The target is an avidin family protein from Bradyrhizobium.

Target sequence: MTWVGKWQNQYGSIVEITSEADGRIEGTFRTALADSGFYGQTVPIVGLHQGNCIGFSSVGSSAAGDRVVSYAGLLRDGKMETAWFVVSDKALVAAGEGEPATLKPLNWWRAVTTSIDTFERVM

Starting antibody Fv, numbered sequentially along each chain: VH: EVQLVQSGAEVKKPGSSVKVSCKASGGSVRVPIASWVRQAPGQGLEWMGVIAPKTNKANYAQKFQGRVTITADESTSTAYMELSSLRSEDTAVYYCARQRHINRLLDSWGQGTLVTVSS VL: NFMLTQPHSVSESPGKTVTISCTRSSGSFRYQYLQWYQQRPGSAPTTVIYEDDERPSGVPDRFSGSIDSSSNSASLTISGLKTEDEADYYCQSYEVPNQAVVFGGGTKLTVL

Computed backbone of the complex, before any changes:
């Protein structure tokens, strides 16, 4: 088995892949980032794999709005090297002092953000 | 809400090393993702590196690769930056700052640690 | 690898408006957020704008940020200038592949 198991990124977040049957990926994701609006949640992931290549996505909805996170990754030297994209429709914006935060629609230029995560197997 | 308190000023000789500590409190995690930034007298801000404390993995600016080591100790809620082979141009105020994940904002800064390197 | 270029200094009278530019040397601000920091002498920097145009709690609405994607530049605009706005201002972005934080060279704002 190439993909099934627990994978931890550089921040401590966990992808647990539970199935790789028929070129498909199923599992869950849990962020270790305490400042995420999704902290404390375990969300399903679905995706595909071919050889050493993998792609998977999750969705979320919270007070910070709706989002999709998608990972594209490569298995190299026992590590899953990934680039990810987060697409968000809205952003939670701070109000002036003493005012509650509000939601602002994002234009397409800023609706997508990206970075790189490296996942290693957790035993 | 996160507070970062750094160790005190240091005077060092060329060729030696310095290790600056940064103790975190008031946050939801024991040690946050932390960047280290220095500022020479009268100069701008210069990023040195960042630590992901849960895995103790660091990334360094190319300029400092090989001379800087950044670590975290969750048991003491403390991050450390060690700079070796000190030169006079390393005289600066060294800051630790909490780094947000998505936007890379440095939204909480320590008070700074003056390191003076003189012969 | 890219640089963020700011003017070395700007000055303007109280009550007027000043704009501080931050120009990215290569690549685009797209997908990477741009922040602005204020630093008074002897103090650590503090955030005045994050995510291009958002103000933290406690920052007056006379501070605003914008990005002009066609010129690959960002601007910090301070209207209704006050003497307390006299400080150094730094823009900041980041690189994705090497995870580096990148600062502009800083701009000294003088309120005359």
């Amino acid at each position: 088995m190439t993909w099934v198991g627990k994978w931890q990124n550089q921040y401590g977040s966990i992808v647990e892949i539970t199935s790789e049957a028929d070129g498909r990926i199923e599992g869950t994701f849990r962020t270790a980032l305490a400042d995420s609006g999704f902290y404390g949640q375990t969300v399903p992931i679905v995706g595909l794999h071919q050889g050493n290549c993998i792609g998977f996505s999750s969705v979320g909805s919270s007070a910070a709005g709706d989002r999709v996170v998608s990972y594209a990754g490569l298995l190299r030297d026992g590590k899953m090297e990934t680039a990810w994209f987060v697409v968000s429709d809205k952003a939670l914006v701070a109000a002036g002092e003493g005012e509650p935060a509000t939601l602002k629609p994002l234009n397409w230029w800023r609706a997508v953000t990206t970075s790189i995560d490296t996942f290693e197997r957790v035993m | 809400e996160v507070q970062l308190v750094q160790s005190g000023a240091e005077v060092k000789k060329p060729g030696s090393s310095v290790k600056v500590s940064c103790k975190a409190s008031g946050g939801s995690v024991r040690v946050p993702i932390a960047s280290w930034v220095r500022q020479a007298p009268g100069q701008g801000l210069e990023w040195m590196g960042v630590i992901a404390p849960k895995t103790n993995k660091a990334n360094y600016a190319q300029k400092f690769q090989g001379r800087v080591t950044i670590t975290a100790d969750e048991s003491t809620s403390t991050a450390y930056m060690e700079l070796s082979s000190l030169r006079s141009e390393d005289t600066a105020v060294y800051y630790c700052a909490r780094q947000r994940h998505i936007n890379r904002l440095l939204d909480s800064w320590g008070q700074g640690t003056l390191v003076t390197v003189s012969s | 690898n890219f640089m963020l270029t700011q003017p070395h200094s700007v000055s303007e009278s109280p009550g007027k408006t000043v704009t501080i530019s931050c120009t990215r040397s290569s690549g685009s601000f797209r997908y990477q957020y741009l922040q602005w920091y204020q630093q008074r002498p002897g103090s650590a920097p503090t955030t005045v704008i994050y995510e291009d145009d958002e103000r933290p709690s406690g920052v007056p609405d006379r501070f605003s940020g914008s990005i002009d994607s066609s010129s690959n530049s960002a601007s910090l605009t301070i209207s209704g200038l006050k003497t307390e706005d006299e400080a150094d201002y730094y823009c900041q972005s980041y690189e994705v592949p090497n995870q580096a934080v990148v600062f502009g060279g800083g701009t000294k704002l003088t309120v005359l």

Every structure and binding outcome here comes from prediction, and nothing has been measured.

What happens when heavy K54->L in CDR-H2 is combined with light Q32->W in CDR-L1? The variant ranks far lower than the starting design, which remains the baseline, the best design so far. Heavy K54 only grazes target Y11, G12 and A32, while light Q32 hydrogen-bonds through its backbone to target R110. Both replacements trade a polar side chain for a hydrophobic one, and tryptophan may be too bulky so near the target. The variant has no reliably modelled pose, however, and neither replacement can be blamed alone.

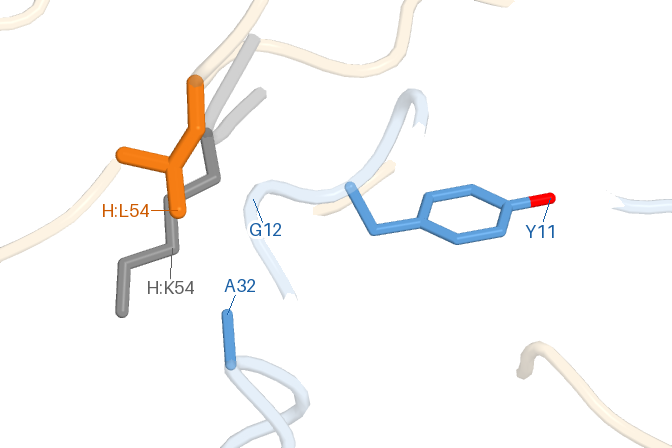
Heavy K54->L beside target Y11, G12 and A32, with the old side chain gray, the new one orange and target residues blue. Only one of the repeated predictions is pictured each time, with dashes for its possible hydrogen bonds; some don't hold up in repeat predictions, and the text doesn't count them.

How does light Y31->P in CDR-L1 fare? Computed binding goes down. The tyrosine rests against V112 and T114 on a target strand. The new complex cannot be placed with confidence, but proline has far less reach and also restricts the backbone, so it probably gives up that packing and may bend the loop.

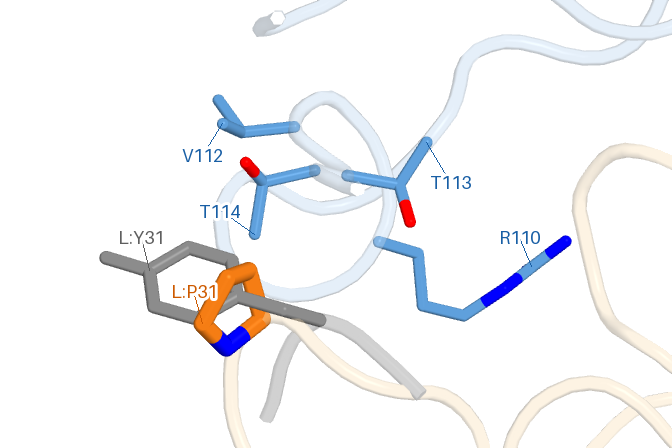
Light Y31->P with target R110, V112, T113 and T114.

What follows from pairing heavy K54->T with light R30->Y in CDR-L1? The pair scores below the baseline. Light R30 lies against W109 in a target helix, a natural arrangement for a long, flat-tipped cation and an aromatic ring. Tyrosine may not reproduce it, while threonine shortens a lysine that skims target Y11, G12 and A32. With the resulting pose uncertain, either could be responsible.

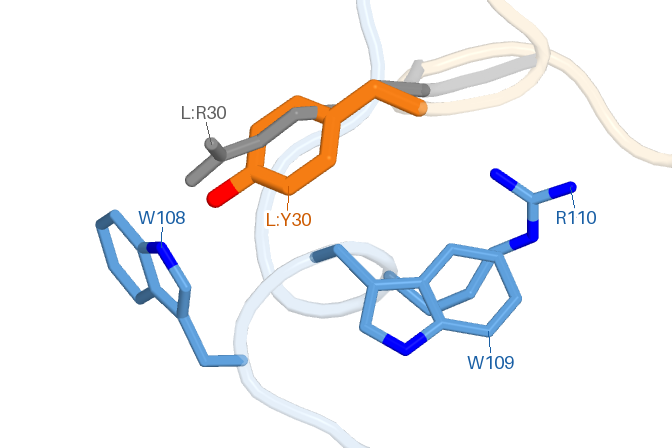
Light R30->Y near target W108, W109 and R110.

Does heavy I33->L in CDR-H1 make a difference? The variant ranks about level with the baseline and is not kept. Leucine sits against target Y11 just as isoleucine does, suggesting that either hydrophobic shape serves. Elsewhere, heavy R30 gains packing with target A34 and heavy T55 with target Y11, without an evident benefit.

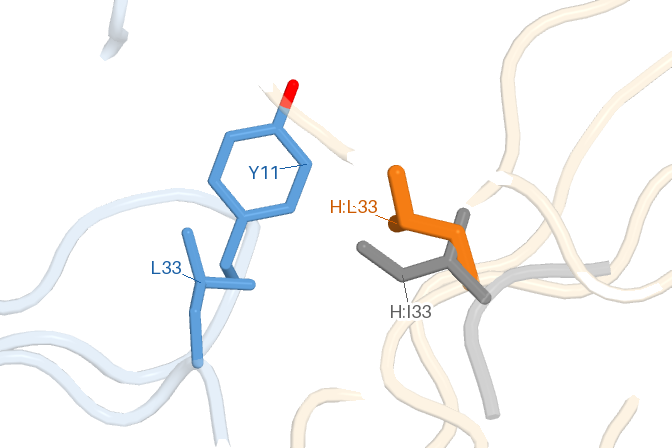
Heavy I33->L alongside target Y11 and L33.

What does heavy I102->Y do in CDR-H3? Computed binding is essentially unchanged, so isoleucine stays. The old side chain contacts target W84, and the larger tyrosine keeps that contact while reaching target L33 and S36. There seems to be room for a ring here, but covering more surface brings no clear reward.

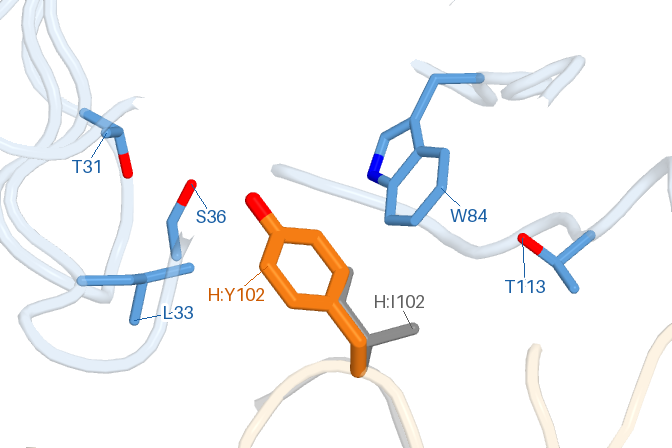
Heavy I102->Y among target residues including L33, S36 and W84.

How does the complex respond to light V96->N in CDR-L3? The replacement is predicted to destabilize it. Valine nestles against the target strand at T114, S115 and I116. Asparagine is similar in size, but its amide is costly to bury without hydrogen-bond partners. That is a plausible explanation only, since no dependable pose emerges.

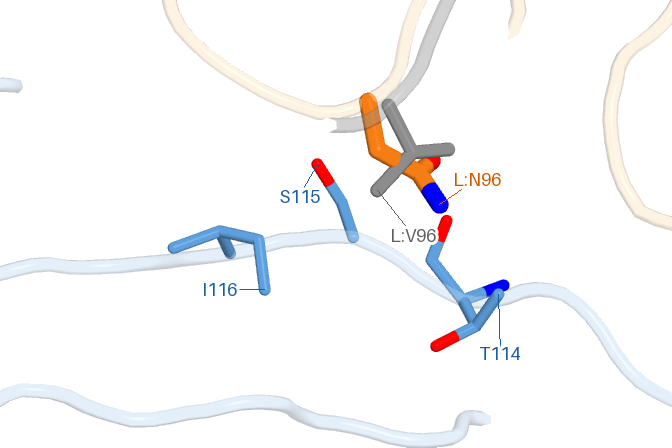
Light V96->N next to target T114, S115 and I116.

What if CDR-H3 takes both heavy H101->Q and heavy I102->T? This variant ranks lower. In the baseline, the histidine packs against target Y11 and L33, and the isoleucine against target W84. A flexible amide and a small alcohol probably suit this aromatic and aliphatic patch less well, although the new contacts are uncertain and the two effects cannot be separated.

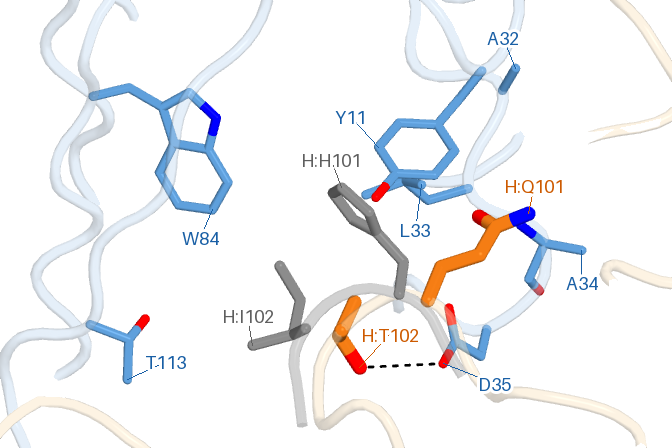
Heavy H101->Q and I102->T with nearby target residues, including Y11, L33 and W84.

Where do heavy V29->S in CDR-H1 and light P97->R in CDR-L3 leave the design? It scores above the baseline, and both replacements are carried forward. Heavy V29 only brushes target A34, and the serine has no lasting target contact. Light position 97 skims target I116 before and after.

The larger shifts lie elsewhere. Light Q32 gains a hydrogen bond to the backbone of target T114, light Q99 gains one to target Q10, and heavy T55 meets target Q8, while heavy I102 loses its packing with target W84. Removing a proline or a hydrophobic valine may let the loops settle differently, but the credit belongs to the pair.

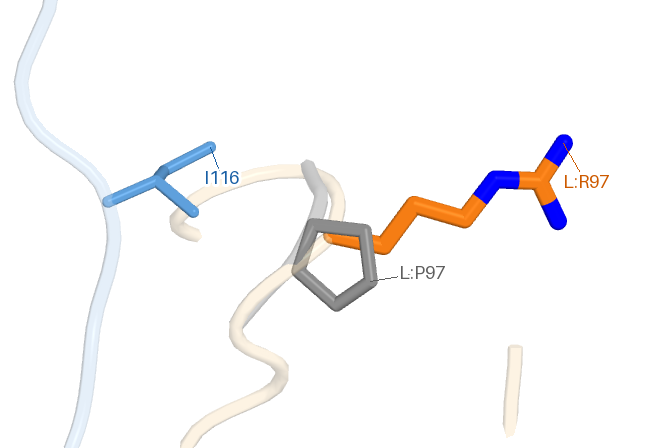
Light P97->R beside target I116.

What is the effect of light Y31->E together with light S57->A in CDR-L2? Computed binding falls relative to the new baseline. The tyrosine's packing against target V112 and T114 disappears, and glutamate merely grazes target R110, forming no salt bridge despite the opposite charge. Alanine drops the serine's faint contact with target A95, G96 and E97. Light R30 gains a backbone hydrogen bond to target R110, apparently too little to compensate. The missing ring is the likelier cause, though it is not isolated here.

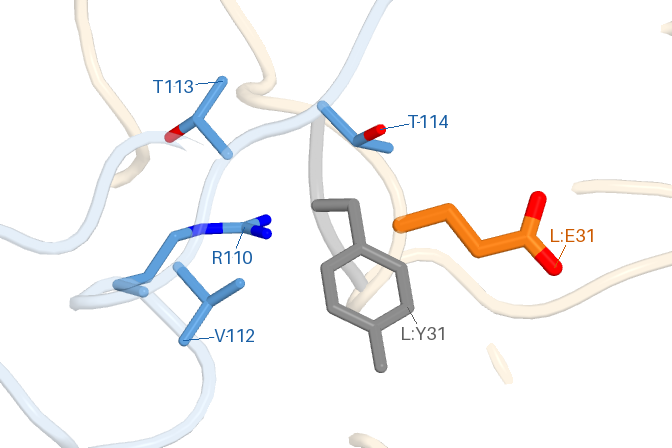
Light Y31->E facing target R110, V112, T113 and T114.

How do light Y31->T and light L34->E, both in CDR-L1, compare with the baseline? They score below it. Threonine makes only glancing contact with target R110, V112, T113 and T114, and seems too short to cover the strand as tyrosine does. Light position 34 hardly reaches target R110 as either leucine or glutamate, though a new charge could disturb the antibody itself. Heavy I102 and light D52 gain packing with target W84 and R110 respectively, while heavy T55 loses target Q8.

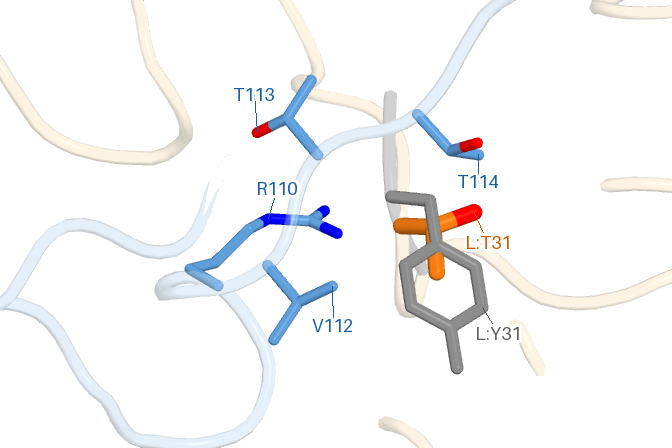
Light Y31->T with target R110, V112, T113 and T114.

What about light R30->I on its own? It is predicted to destabilize the complex. Isoleucine keeps the contact with target W109 and adds target W108. Elsewhere, light D52 gains packing with target R110 and heavy T55 loses it with target Q8. These contacts do not readily explain the decline. One possibility is that tryptophan favors arginine's positive charge over its ring, an attraction that a hydrocarbon cannot supply.

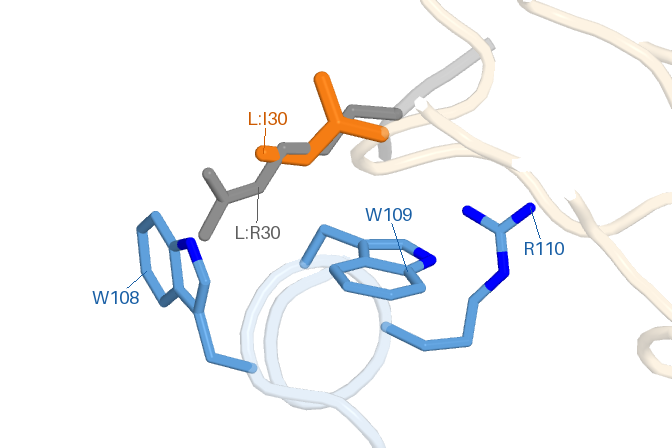
Light R30->I alongside target W108, W109 and R110.

Does heavy R104->I in CDR-H3 move the ranking? The variant ranks about the same and is set aside. Arginine hydrogen-bonds to target S115, whereas isoleucine makes no persistent target contact. The packing of heavy T55 with target Q8 and the bond from light Q99 to target Q10 also go. Such hydrogen bonds may be worth little overall, since water can satisfy the same groups.

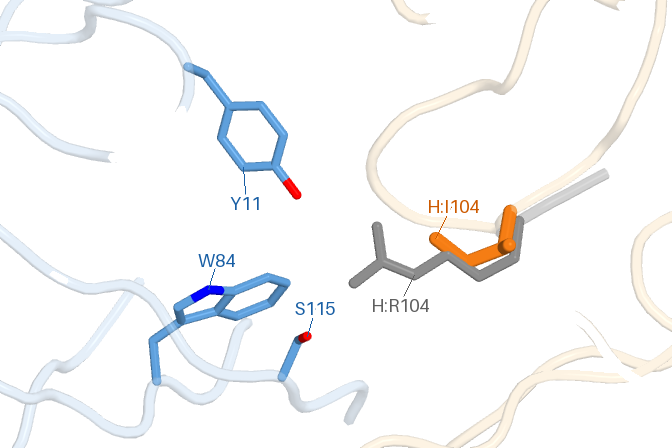
Heavy R104->I near target Y11, W84 and S115.

What comes of reversing a charge in CDR-L2 with light E54->K? Computed binding holds roughly steady, and the baseline keeps glutamate. That residue packs against target V93 and K104 and forms a salt bridge with the latter, while lysine only brushes target A91. The bridge from light D53 to target K104 is lost too, as is the contact of heavy T55 with target Q8. These ion pairs may barely repay the cost of shedding their water.

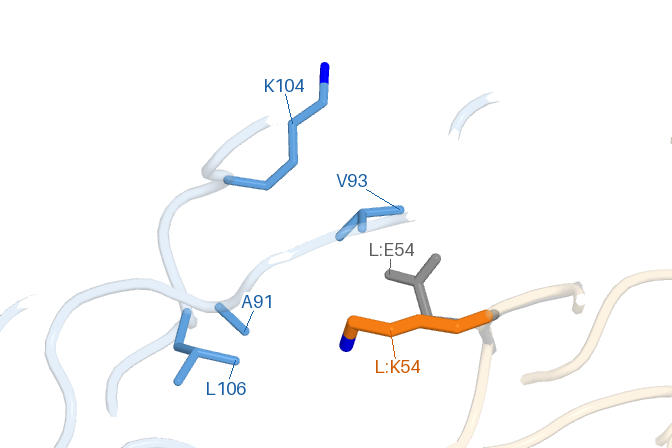
Light E54->K with target A91, V93, K104 and L106.

How does heavy I102->R perform? Computed binding goes up, and this variant becomes the baseline. By this stage the isoleucine only skims target W84 and T113. Arginine ends up near target R67, a like charge that would ordinarily repel it, so the contacts do not account for the gain. An underused hydrophobic side chain may be better replaced by a well-hydrated one, but that is conjecture.

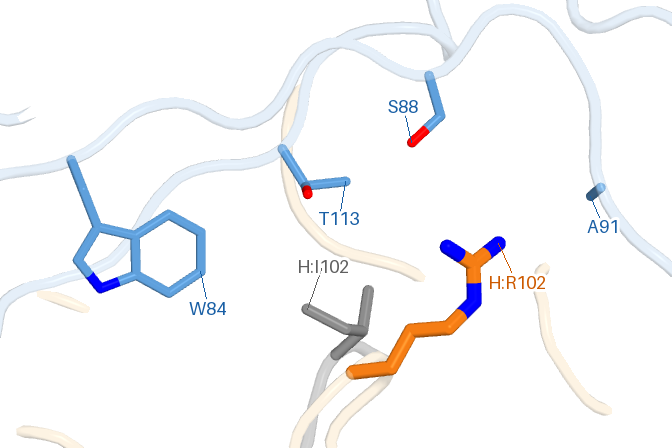
Heavy I102->R among target W84, S88, A91 and T113.

What results from heavy A34->L in CDR-H1 plus heavy P53->F in CDR-H2? Together they are predicted to stabilize the complex, and both join the baseline. Neither position holds a steady contact with the target, before or after. Their neighbors do change: heavy P32 and I33 now pack against target L33, and heavy T55 against target Y11, while heavy K57 loses its packing with target Q10. The larger side chains may reshape the antibody's own packing and nudge these loops toward the target, though their separate contributions are unknown.

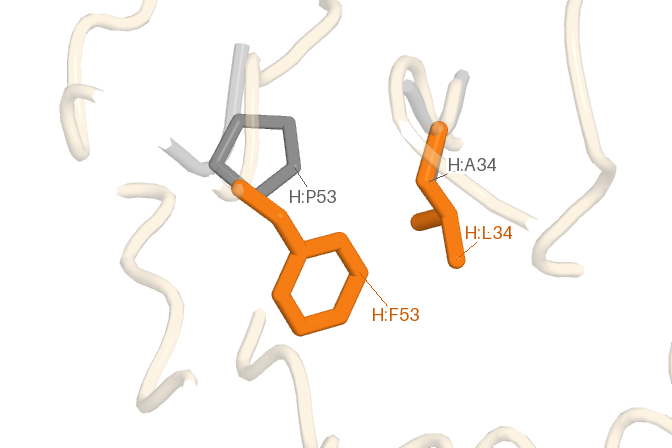
Heavy A34->L and P53->F, with no target residue close enough to be drawn.

Where does a variant with light Q32->Y and light V96->L stand? It scores far below the baseline. Tyrosine retains the backbone hydrogen bond to target R110, but exchanges glutamine's bond to the backbone of target T114 for packing against that residue. Leucine extends valine's contact with target S115 to T114 and I116. Meanwhile, light F29 loses its packing with target W109, and light Q99 loses both target Q10 and I116, although heavy R102 gains a hydrogen bond to target S88. Two larger side chains on the same stretch of strand may crowd their neighbors out of place.

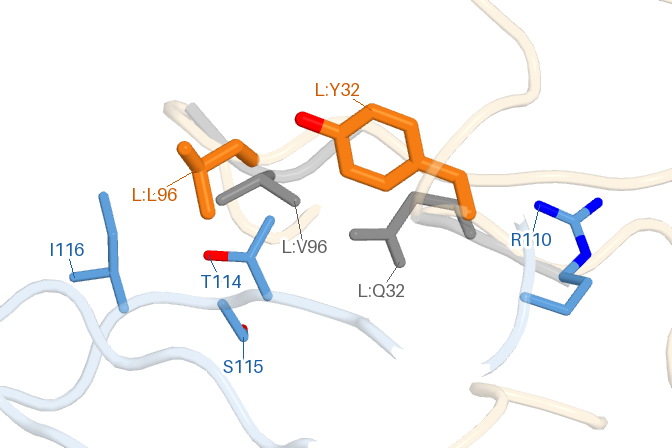
Light V96->L and Q32->Y beside target R110, T114, S115 and I116.

What happens with heavy H101->I and light Y31->Q? Computed binding drops sharply, and the baseline stands. Isoleucine still meets target Y11 and L33, but lacks the histidine's packing with target W84 and its backbone hydrogen bond to target D35. The tyrosine, which now covers target F85, V112, T113 and T114, gives way to a glutamine that only grazes the target. Heavy I33 also loses target L33, light S69 loses target W109, and light Q99 loses its bond to target Q10. Removing a ring from each chain probably loosens both parts of the interface.

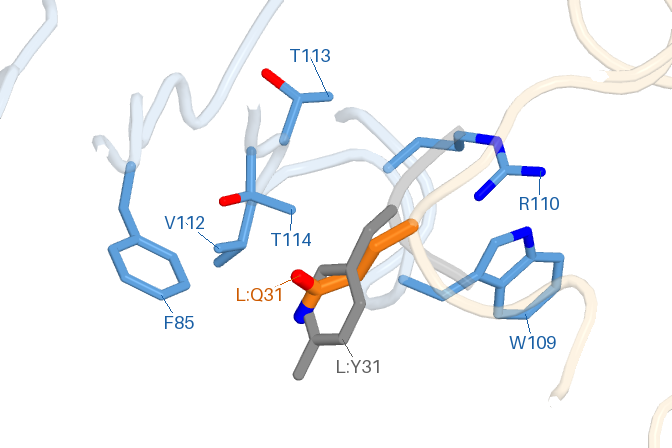
Light Y31->Q with target residues including F85, V112, T113 and T114.

The best design overall carries heavy V29->S, A34->L, P53->F and I102->R, along with light P97->R. It ranks far higher than the start, and its interface is predicted with confidence.

Final sequence: VH: EVQLVQSGAEVKKPGSSVKVSCKASGGSSRVPILSWVRQAPGQGLEWMGVIAFKTNKANYAQKFQGRVTITADESTSTAYMELSSLRSEDTAVYYCARQRHRNRLLDSWGQGTLVTVSS VL: NFMLTQPHSVSESPGKTVTISCTRSSGSFRYQYLQWYQQRPGSAPTTVIYEDDERPSGVPDRFSGSIDSSSNSASLTISGLKTEDEADYYCQSYEVRNQAVVFGGGTKLTVL

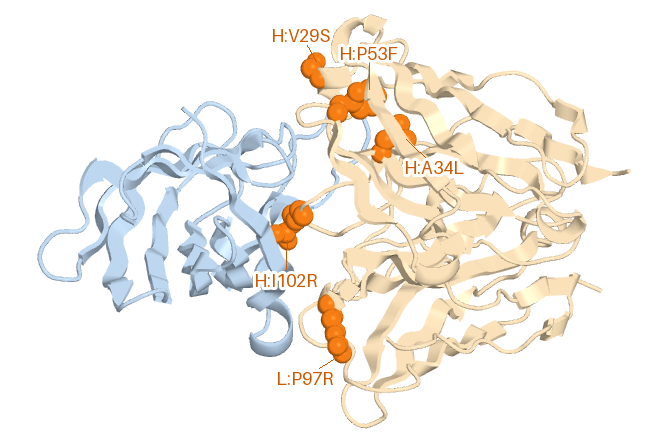
The whole final complex, with the target pale blue, the binder pale orange and side chains that differ from the start as orange spheres.

The predictions favor a binder that covers target W109 through I116 with its light chain and the patch around target Y11, L33 and W84 with its heavy chain. On the light chain, they prefer tyrosine at 31, arginine at 30 against target W109, glutamine at 32 to bond with the target backbone, and compact, hydrophobic valine at 96. On the heavy chain, they favor histidine at 101 and accept isoleucine or leucine at 33. The evidence for light Q32 and heavy H101 comes only from paired replacements.

Arginine is preferred at heavy 102 for unclear reasons, and the retained pairs suggest that residues with little direct contact can help position the loops. The hydrogen bonding of heavy R104 and the salt bridge of light E54 each appear dispensable. The predictions argue against removing the rings at light 31 and heavy 101, putting a bulky aromatic at light 32, making light 96 polar, or trading light R30 for a hydrophobic side chain.